# Side-chain chemistry of a minibinder against a phage head-tail adaptor

The site on the phage head-tail adaptor from Mahella australiensis poses a mixed chemical problem. Its helical part is rich in alanine and other nonpolar residues, while the neighboring strands and loops interleave aromatic rings with charged groups. A binder has to cover both kinds of surface without burying polar atoms that lack a partner.

Target sequence: MYWVVKAMDAIDAMIAATNNLIAENPSKISIHRTEYIEDENGGRKKVEITLPPFSGRLVPSAAKPQMVRDEAGGLVRASWTLIAPPEADIRVGSDVEDTFIVNGQTFKVVGVIYRKWHDQAYAIHAEAEVML

Starting 65-residue minibinder: MSKEKEEKEKEEQLIKIKKEMIEENYEDYKDDDGNTTSLEDFEYDFPSDPADREFLRQFEKVFAE

This is the structural model for those sequences.
């Protein structure tokens, strides 16, 4: 009985917590999406769009601490996690490439994980790699 | 209803919600049989990902309000 009412309150609290977490160190994220769509002749057609912006938080990936060298020879962290609100439109797949820019650095989305509670998403954790 | 009883019930609910959230989102804490490795571990330094720890701190703060 009362867990049903508190479950609705809990998911709202989780969404609010995600937004608070992002607000502590936000970046304005505009996903640039490239899609490859098969045309009528079996060829591939490239379609590009830029999605409406959302507020996200980019943090170093805890799972992949690897460093890589940029074109200037400097070391940069290769793997990052973009924390996003659950309604954000972020995709990964063989026919889609989502990228975004933070502080002049381009990142490619390589994975998308939903944080969920009782089948409702309260956050997206998008795995991203720096594009050099 | 007393303020003390309400606070204890809310704390118990918070613990239950945290356990369910951990079990739903963190497959890495399950053993080969699909059981959660140890529920006691979530009370010390869990989650190990700093972003997840900060999320949990924010959730506890919001939920307690």
């Amino acid at each position: 009985m009362y867990w049903v009412v508190k479950a609705m309150d809990a998911i709202d609290a989780m969404i609010a917590a995600t937004n608070n977490l992002i607000a502590e160190n936000p970046s304005k994220i505009s996903i640039h999406r490239t899609e490859y769509i098969e045309d009528e002749n079996g060829g591939r057609k490239k379609v590009e769009i830029t999605l409406p912006p959302f507020s996200g938080r980019l943090v170093p990936s805890a799972a992949k601490p690897q460093m890589v060298r940029d074109e200037a020879g400097g070391l940069v962290r290769a793997s990052w996690t973009l924390i996003a609100p659950p309604e954000a439109d972020i995709r990964v797949g063989s026919d889609v490439e989502d990228t975004f820019i933070v502080n002049g650095q381009t990142f490619k989305v390589v994975g998308v994980i939903y944080r969920k509670w009782h089948d409702q998403a309260y956050a997206i954790h998008a795995e991203a790699e720096v594009m050099l | 209803m007393s303020k003390e009883k309400e606070e204890k019930e809310k704390e118990e609910q918070l613990i239950k919600i945290k356990k369910e959230m951990i079990e739903e989102n963190y497959e890495d804490y399950k053993d080969d049989d699909g059981n959660t490795t140890s529920l006691e571990d979530f009370e010390y330094d869990f989650p190990s990902d700093p972003a997840d720890r900060e999320f949990l701190r924010q959730f506890e703060k919001v939920f307690a309000e």

The structures and outcomes described here all come from computational prediction, and no affinity is measured. Each variant is made from the best design so far and compared with it, and its mutations are carried forward only if it ranks higher.

## D52S+F55L

Variant D52S+F55L, modelled against the target, shows a loss in affinity. Binder Asp52 forms a salt bridge with target Arg115, whereas serine offers only a neutral hydrogen bond. Binder Phe55 lies against target Met14, Ala17 and Tyr122; leucine keeps Tyr122 but exchanges the other two for Thr18. Although binder Ala51 gains contact with target Ile83, giving up a charge pair and a broad aromatic face probably costs more.

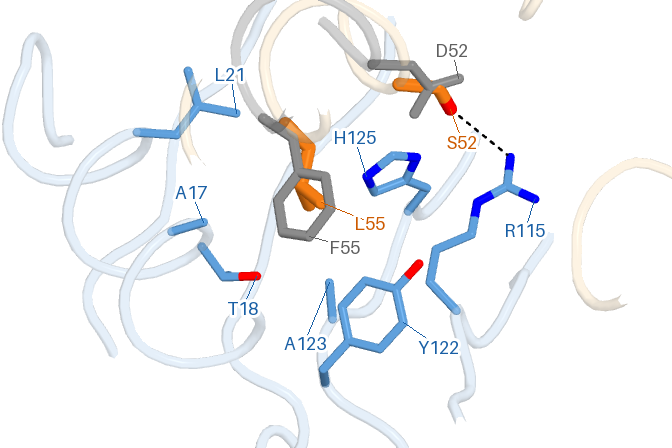
F55L and D52S near target Ala17, Thr18, Arg115 and Tyr122, with old side chains gray, new ones orange and target residues blue. Here and below, any dashes link polar atoms that lie close in one sampled model; the description keeps to bonds found in a majority of the models.

## N25V+A51L+F55Y+Q58A

In predicted binding, N25V+A51L+F55Y+Q58A is a large step backward from the starting design. Binder Asn25 hydrogen-bonds to target Tyr122 and the Lys116 backbone, which a valine side chain cannot do. Ala58 likewise drops the hydrogen bond from binder Gln58 to target Glu24. Binder Leu51 reaches target Ile83 and His125, and binder Tyr55 hydrogen-bonds to that histidine, but these additions apparently do not repay the lost polar contacts.

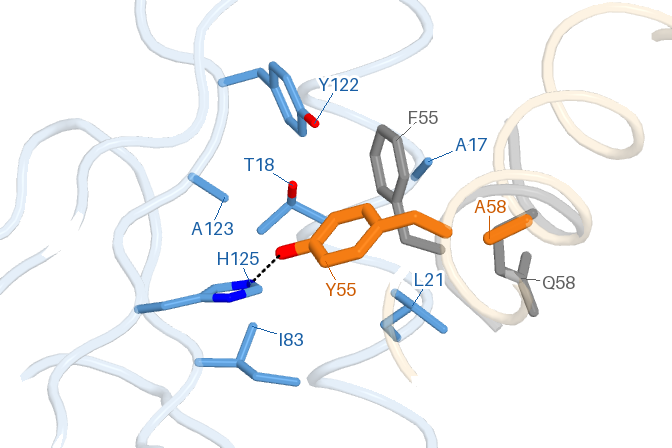
F55Y and Q58A near target Ala17, Leu21, Tyr122 and His125.

## Q13L+I17S

Were the binder to take on Q13L+I17S, the expected result would be a loss of binding. Ile17, in the binder's first helix, rests against target Ala10 and Trp117, which the small, polar serine only grazes. Binder position 13 makes no stable contact in either form here, so the lost hydrophobic bulk at 17 is the likelier cause.

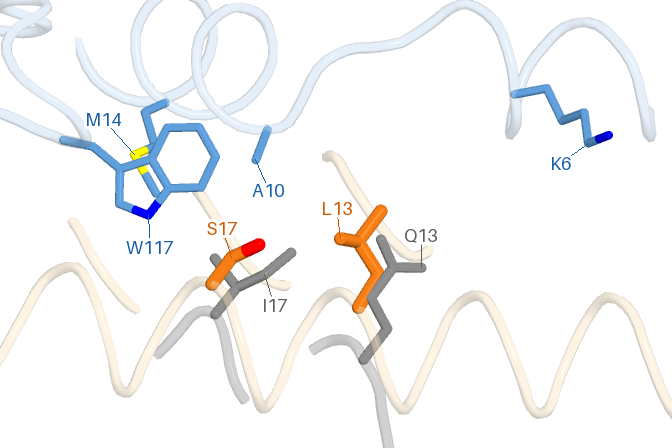
I17S and Q13L with target Lys6, Ala10, Met14 and Trp117.

## Q58H+A64L

Variant Q58H+A64L gives a computed gain in affinity for the target. In the binder's third helix, His58 preserves glutamine's hydrogen bond to target Glu24 and its contacts with Ala17 and Asn20, and adds packing against target Leu21 and Glu24. The imidazole plausibly suits this partly polar patch by combining a flat face with hydrogen-bonding nitrogens. Binder position 64 has no lasting contact before or after, though an indirect contribution is possible. Both mutations are carried forward.

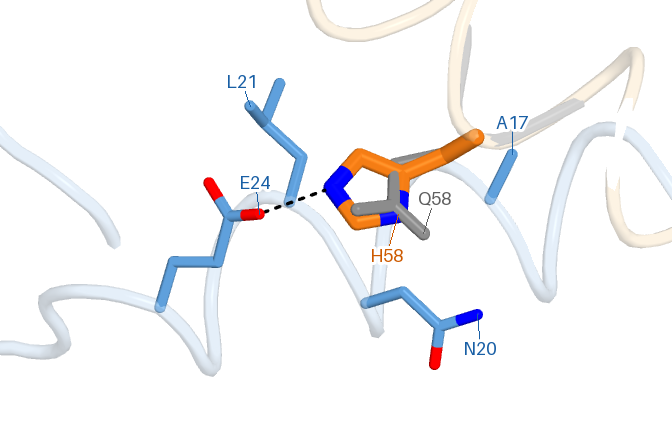
Q58H beside target Ala17, Asn20, Leu21 and Glu24.

## E6I+F63Y

In terms of predicted binding, E6I+F63Y improves on the best design so far. Binder Phe63 touches target Ala10, and tyrosine extends the contact to Ala13. Binder position 6 shows no stable contact in either form. The pose also shifts: binder Asp28 gains contact with target Ile113 and a salt bridge to Lys116, and the backbone of binder Glu24 hydrogen-bonds to that lysine, while binder Met21 leaves target Trp117 and Tyr122. The benefit may owe as much to this reseating as to local packing. Both mutations are kept.

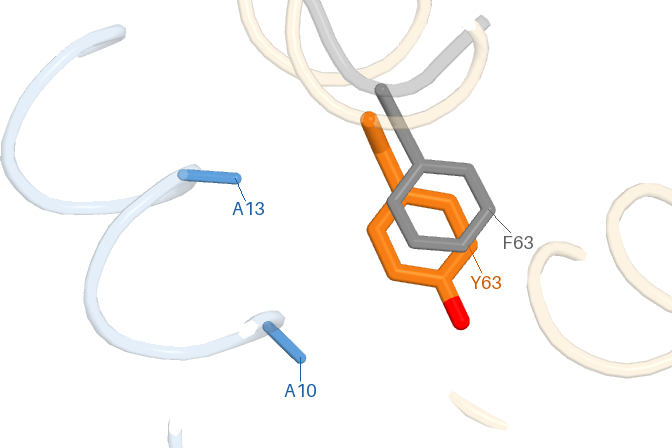
F63Y beside target Ala10 and Ala13.

## M1P+R53Q

Adopting M1P+R53Q would bring a predicted loss of binding. Neither position engages the target steadily, before or after. Elsewhere, the hydrogen bonds from binder Glu20 to target Trp117 and from the binder Glu24 backbone to target Lys116 disappear, while packing around the tryptophan increases. Contacts at the mutated positions do not explain the result.

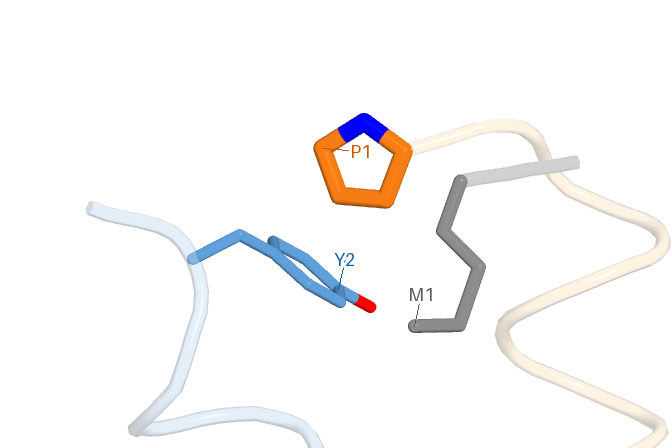
M1P with target Tyr2.

## D28S+F46M

Variant D28S+F46M, modelled with the target, loses affinity. Serine at binder position 28 gives up both the salt bridge to target Lys116 and the contact with Ile113. Binder Phe46 only brushes target Arg115 and Tyr122, and methionine holds neither. The missing charge pair is the most evident explanation, although the two mutations are not separated.

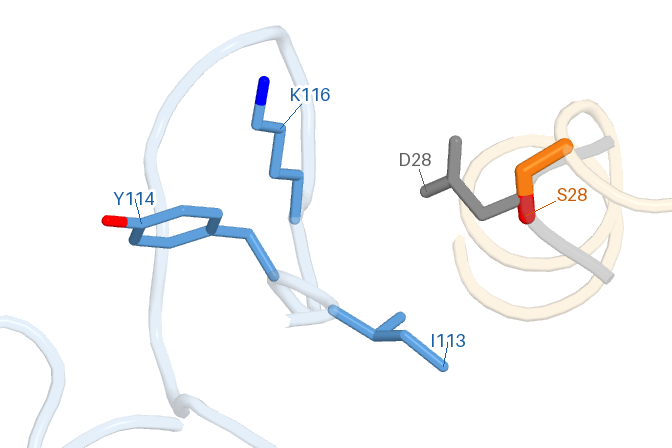
D28S near target Ile113, Tyr114 and Lys116.

## E24Q+F59M

In computed binding, E24Q+F59M falls behind the best design so far. Binder Glu24 sits close to target Asp119, so removing its charge might seem helpful. However, it also hydrogen-bonds to the backbone of target His118 and Asp119, whereas glutamine merely skims Trp117 in a shifted pose. Binder Met59 retains phenylalanine's contacts with target Ala13 and Met14, which suggests that the damage lies mainly at binder position 24.

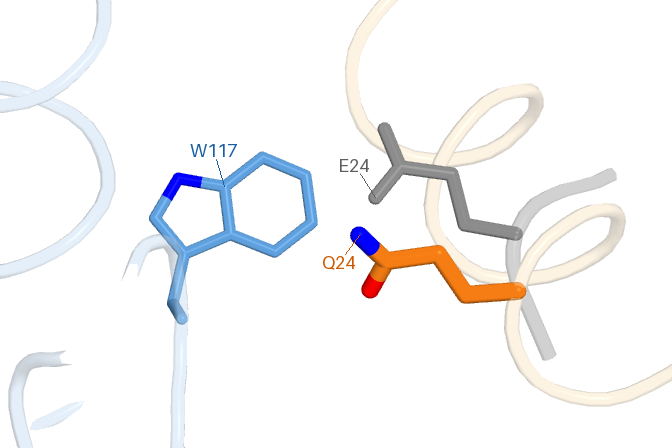
E24Q with target Trp117, the old binder overlaid on the new pose.

## M21Y+H58N

Were the binder to acquire M21Y+H58N, a large loss of binding would be expected. Binder Met21 makes a nonpolar contact with target Met14; the bulkier tyrosine instead hydrogen-bonds to target Arg115. Binder Asn58 reaches only target Ala17, losing Asn20, Leu21 and the hydrogen bond to Glu24, probably because it is smaller than histidine. The pose shifts, and binder Glu24 loses its bond to the target His118 backbone, so both the first and third helices are disturbed.

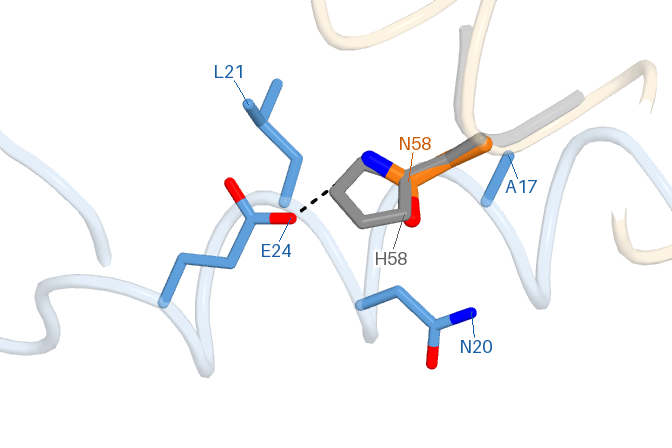
H58N with target Ala17, Asn20, Leu21 and Glu24.

## I17Y+Y63L

Variant I17Y+Y63L shows a drop in predicted affinity. Binder Tyr17 keeps isoleucine's contact with target Trp117 and adds Ala10, but binder Leu63 no longer covers target Ala10 and Ala13 as the aromatic ring does. Binder Asp28 and Tyr29 also part from target Ile113. Because alanines project so little, a side chain with greater reach may be needed at binder position 63.

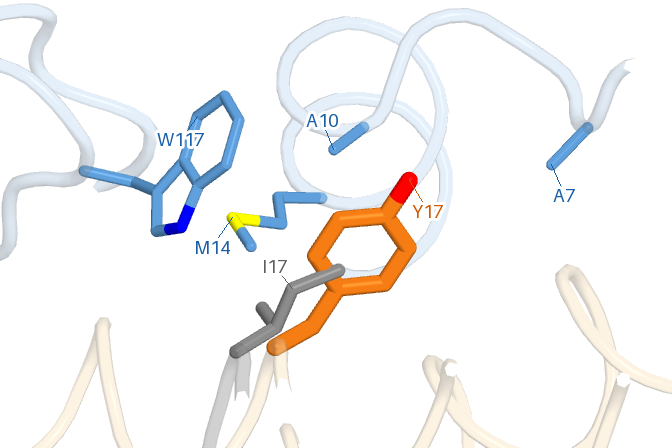
I17Y among target Ala7, Ala10, Met14 and Trp117.

## E24K+V62T

For modelled binding, E24K+V62T is a step backward from the best design so far. Lysine could in principle pair with target Asp119, yet it finds no stable contact, and the hydrogen bonds from binder Glu24 to the target loop vanish. That loop seems to call for an acceptor, and the lysine side chain can only donate. Binder Thr62 keeps valine's contact with target Ala13, though it brings a hydroxyl to a nonpolar spot.

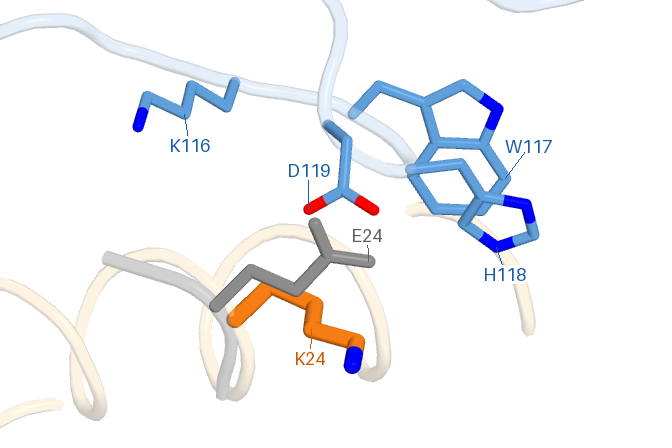
E24K near target Lys116, Trp117, His118 and Asp119.

## E24Y+D28H+Y29A+H58K

Taking on E24Y+D28H+Y29A+H58K would cause a large computed loss of binding. Binder His28 forfeits the salt bridge to target Lys116, and binder Ala29 loses tyrosine's contacts with target Gln66 and Ile113 and its hydrogen bond to Arg115. The other mutations stay engaged in the shifted pose: binder Tyr24 hydrogen-bonds to target Asp119, and binder Lys58 forms a salt bridge with target Glu24. These new bonds appear insufficient to offset the losses at binder positions 28 and 29.

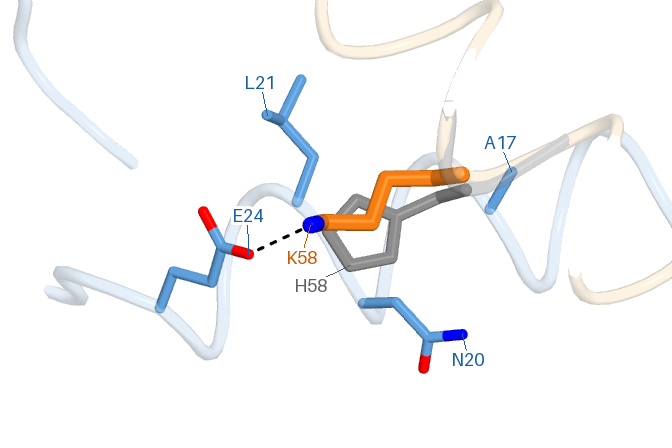
H58K beside target Ala17, Asn20, Leu21 and Glu24.

## D28S+D45G

Variant D28S+D45G is predicted to lose affinity for the target. Binder Ser28 again fails to hold target Ile113 and Lys116. Glycine removes the contact between binder Asp45 and target Lys64 and may also loosen the second helix. A repeated loss with a different partner mutation strengthens the case for binder Asp28 without isolating it.

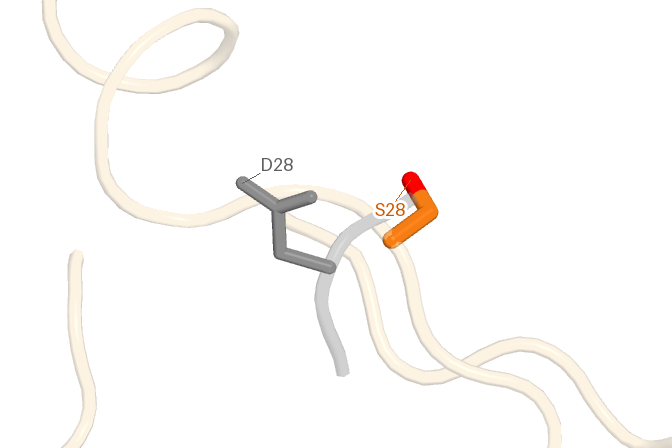
D28S with the old binder overlaid on the new pose and no target residue near enough to draw.

## I17L+E24L+D31N+V62A

In expected binding, I17L+E24L+D31N+V62A falls far behind the best design so far. Binder Leu24 touches target Trp117, but its side chain cannot hydrogen-bond to the adjacent loop. The pose shifts, and binder Asn25 loses target Arg115 and the Lys116 backbone. The other mutations look milder: binder Leu17 contacts target Ala10 and Trp117, binder Ala62 still meets target Ala13, and binder Asn31 loses only a glancing touch on target Met67. The broken polar network is the probable main cost.

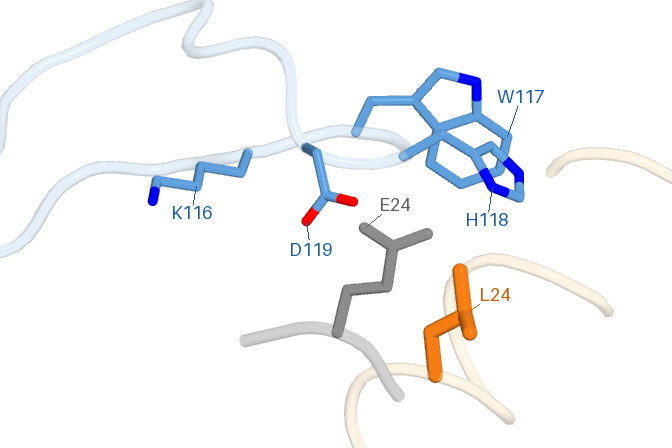
E24L near target Lys116, Trp117, His118 and Asp119.

## G34W+F59N

Were the binder to carry G34W+F59N, the predicted result would be a large loss of binding. The variant cannot be placed reliably on the target, so its contacts are unknown. Beforehand, binder Phe59 covers target Ala13 and Met14, a poor setting for polar asparagine, and binder Gly34 just grazes target Leu75 from a loop that may not accommodate tryptophan. Either mutation could be responsible.

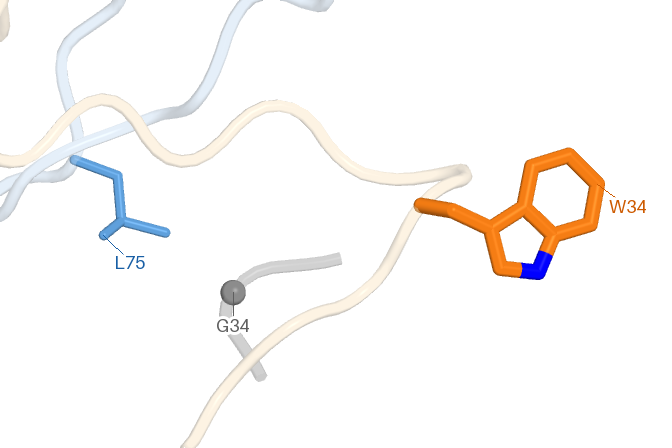
G34W with target Leu75, the variant overlaid on the earlier design's pose.

## M1P+Q13L+R53Q+V62I

Variant M1P+Q13L+R53Q+V62I, modelled against the target, gains affinity. Binder Ile62 extends valine's contact with target Ala13 to Ala16 and Ala17, consistent with its extra carbon filling space over small residues. The target's N-terminal loop also joins in: binder Pro1 and Lys5 meet target Tyr2, and binder Leu13 and Lys10 meet target Trp3. Binder position 53 still makes no stable contact.

M1P+R53Q fares worse on its own, as does Q13L alongside I17S, so the gain may come from V62I, from Leu13 in this background, or from the combination. All four mutations are carried forward.

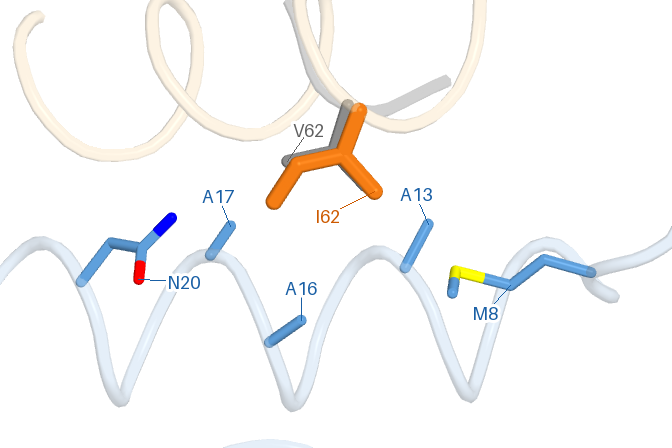
V62I near target Met8, Ala13, Ala16, Ala17 and Asn20.

## K30L+D32N

In terms of predicted binding, K30L+D32N is a large step back from the best design so far. Binder Lys30 only skims target Pro65 and Gln66, and binder Asp32 is similarly marginal near target Pro65, Met67 and Arg77. Neither replacement holds a contact, but that alone hardly explains so large a loss. Binder Glu24 and Asn25 also lose interactions with target Lys116, and binder Asp28 leaves target Ile113, suggesting that this binder loop helps position the end of the first helix.

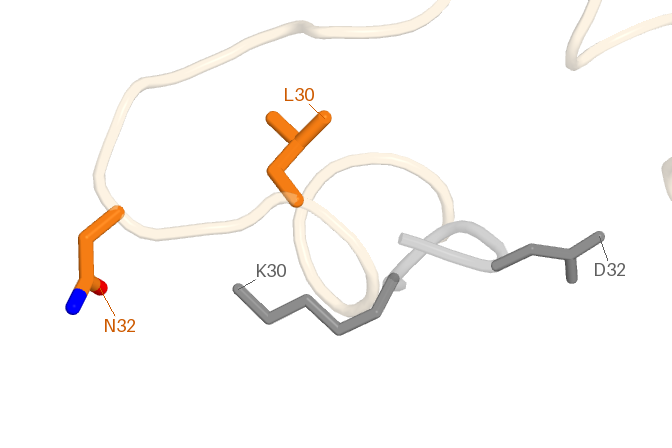
D32N and K30L with the old binder overlaid on the new pose and no target residue near enough to draw.

## The resulting design

The best design overall carries M1P+E6I+Q13L+R53Q+Q58H+V62I+F63Y+A64L. It is predicted to bind far better than the starting design, and its interface is modelled with confidence.

Final sequence: PSKEKIEKEKEELLIKIKKEMIEENYEDYKDDDGNTTSLEDFEYDFPSDPADQEFLRHFEKIYLE

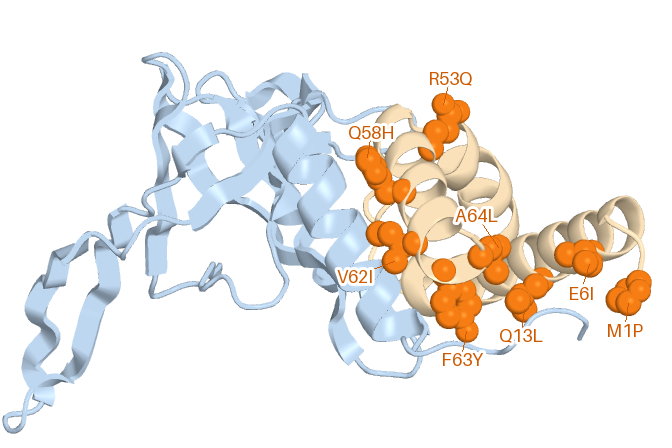
The whole final complex, with the target pale blue, the binder pale orange and side chains that differ from the start as orange spheres.

## What this target wants from a binder

Because every variant combines mutations, preferences at single positions are inferences. Along target Ile113 to Asp119, the predictions favor precisely placed polar groups. Binder Glu24 and Asn25 hydrogen-bond to the target backbone, binder Asp28 pairs with target Lys116, and binder Tyr29 and Asp52 engage target Arg115.

Over the target's alanine-rich helix, they favor substantial hydrophobic or aromatic side chains, as in binder Phe55, Phe59, Ile62 and Tyr63, with binder His58 both packing and hydrogen-bonding to target Glu24. Binder Ile17 and Met21 give nonpolar cover to target Trp117, while binder Pro1, Ile6 and Leu13 extend the interface to target Tyr2 and Trp3.

The predictions disfavor variants that replace the binder carboxylates at 24, 28 or 52, even though the first lies near a like charge. They also disfavor those with small polar residues at binder positions 17, 59 or 62, leucine in place of the rings at 55 or 63, or changes to the loop from 29 to 34. New contacts seldom appear to compensate for dismantling the polar network around target Arg115 and Lys116.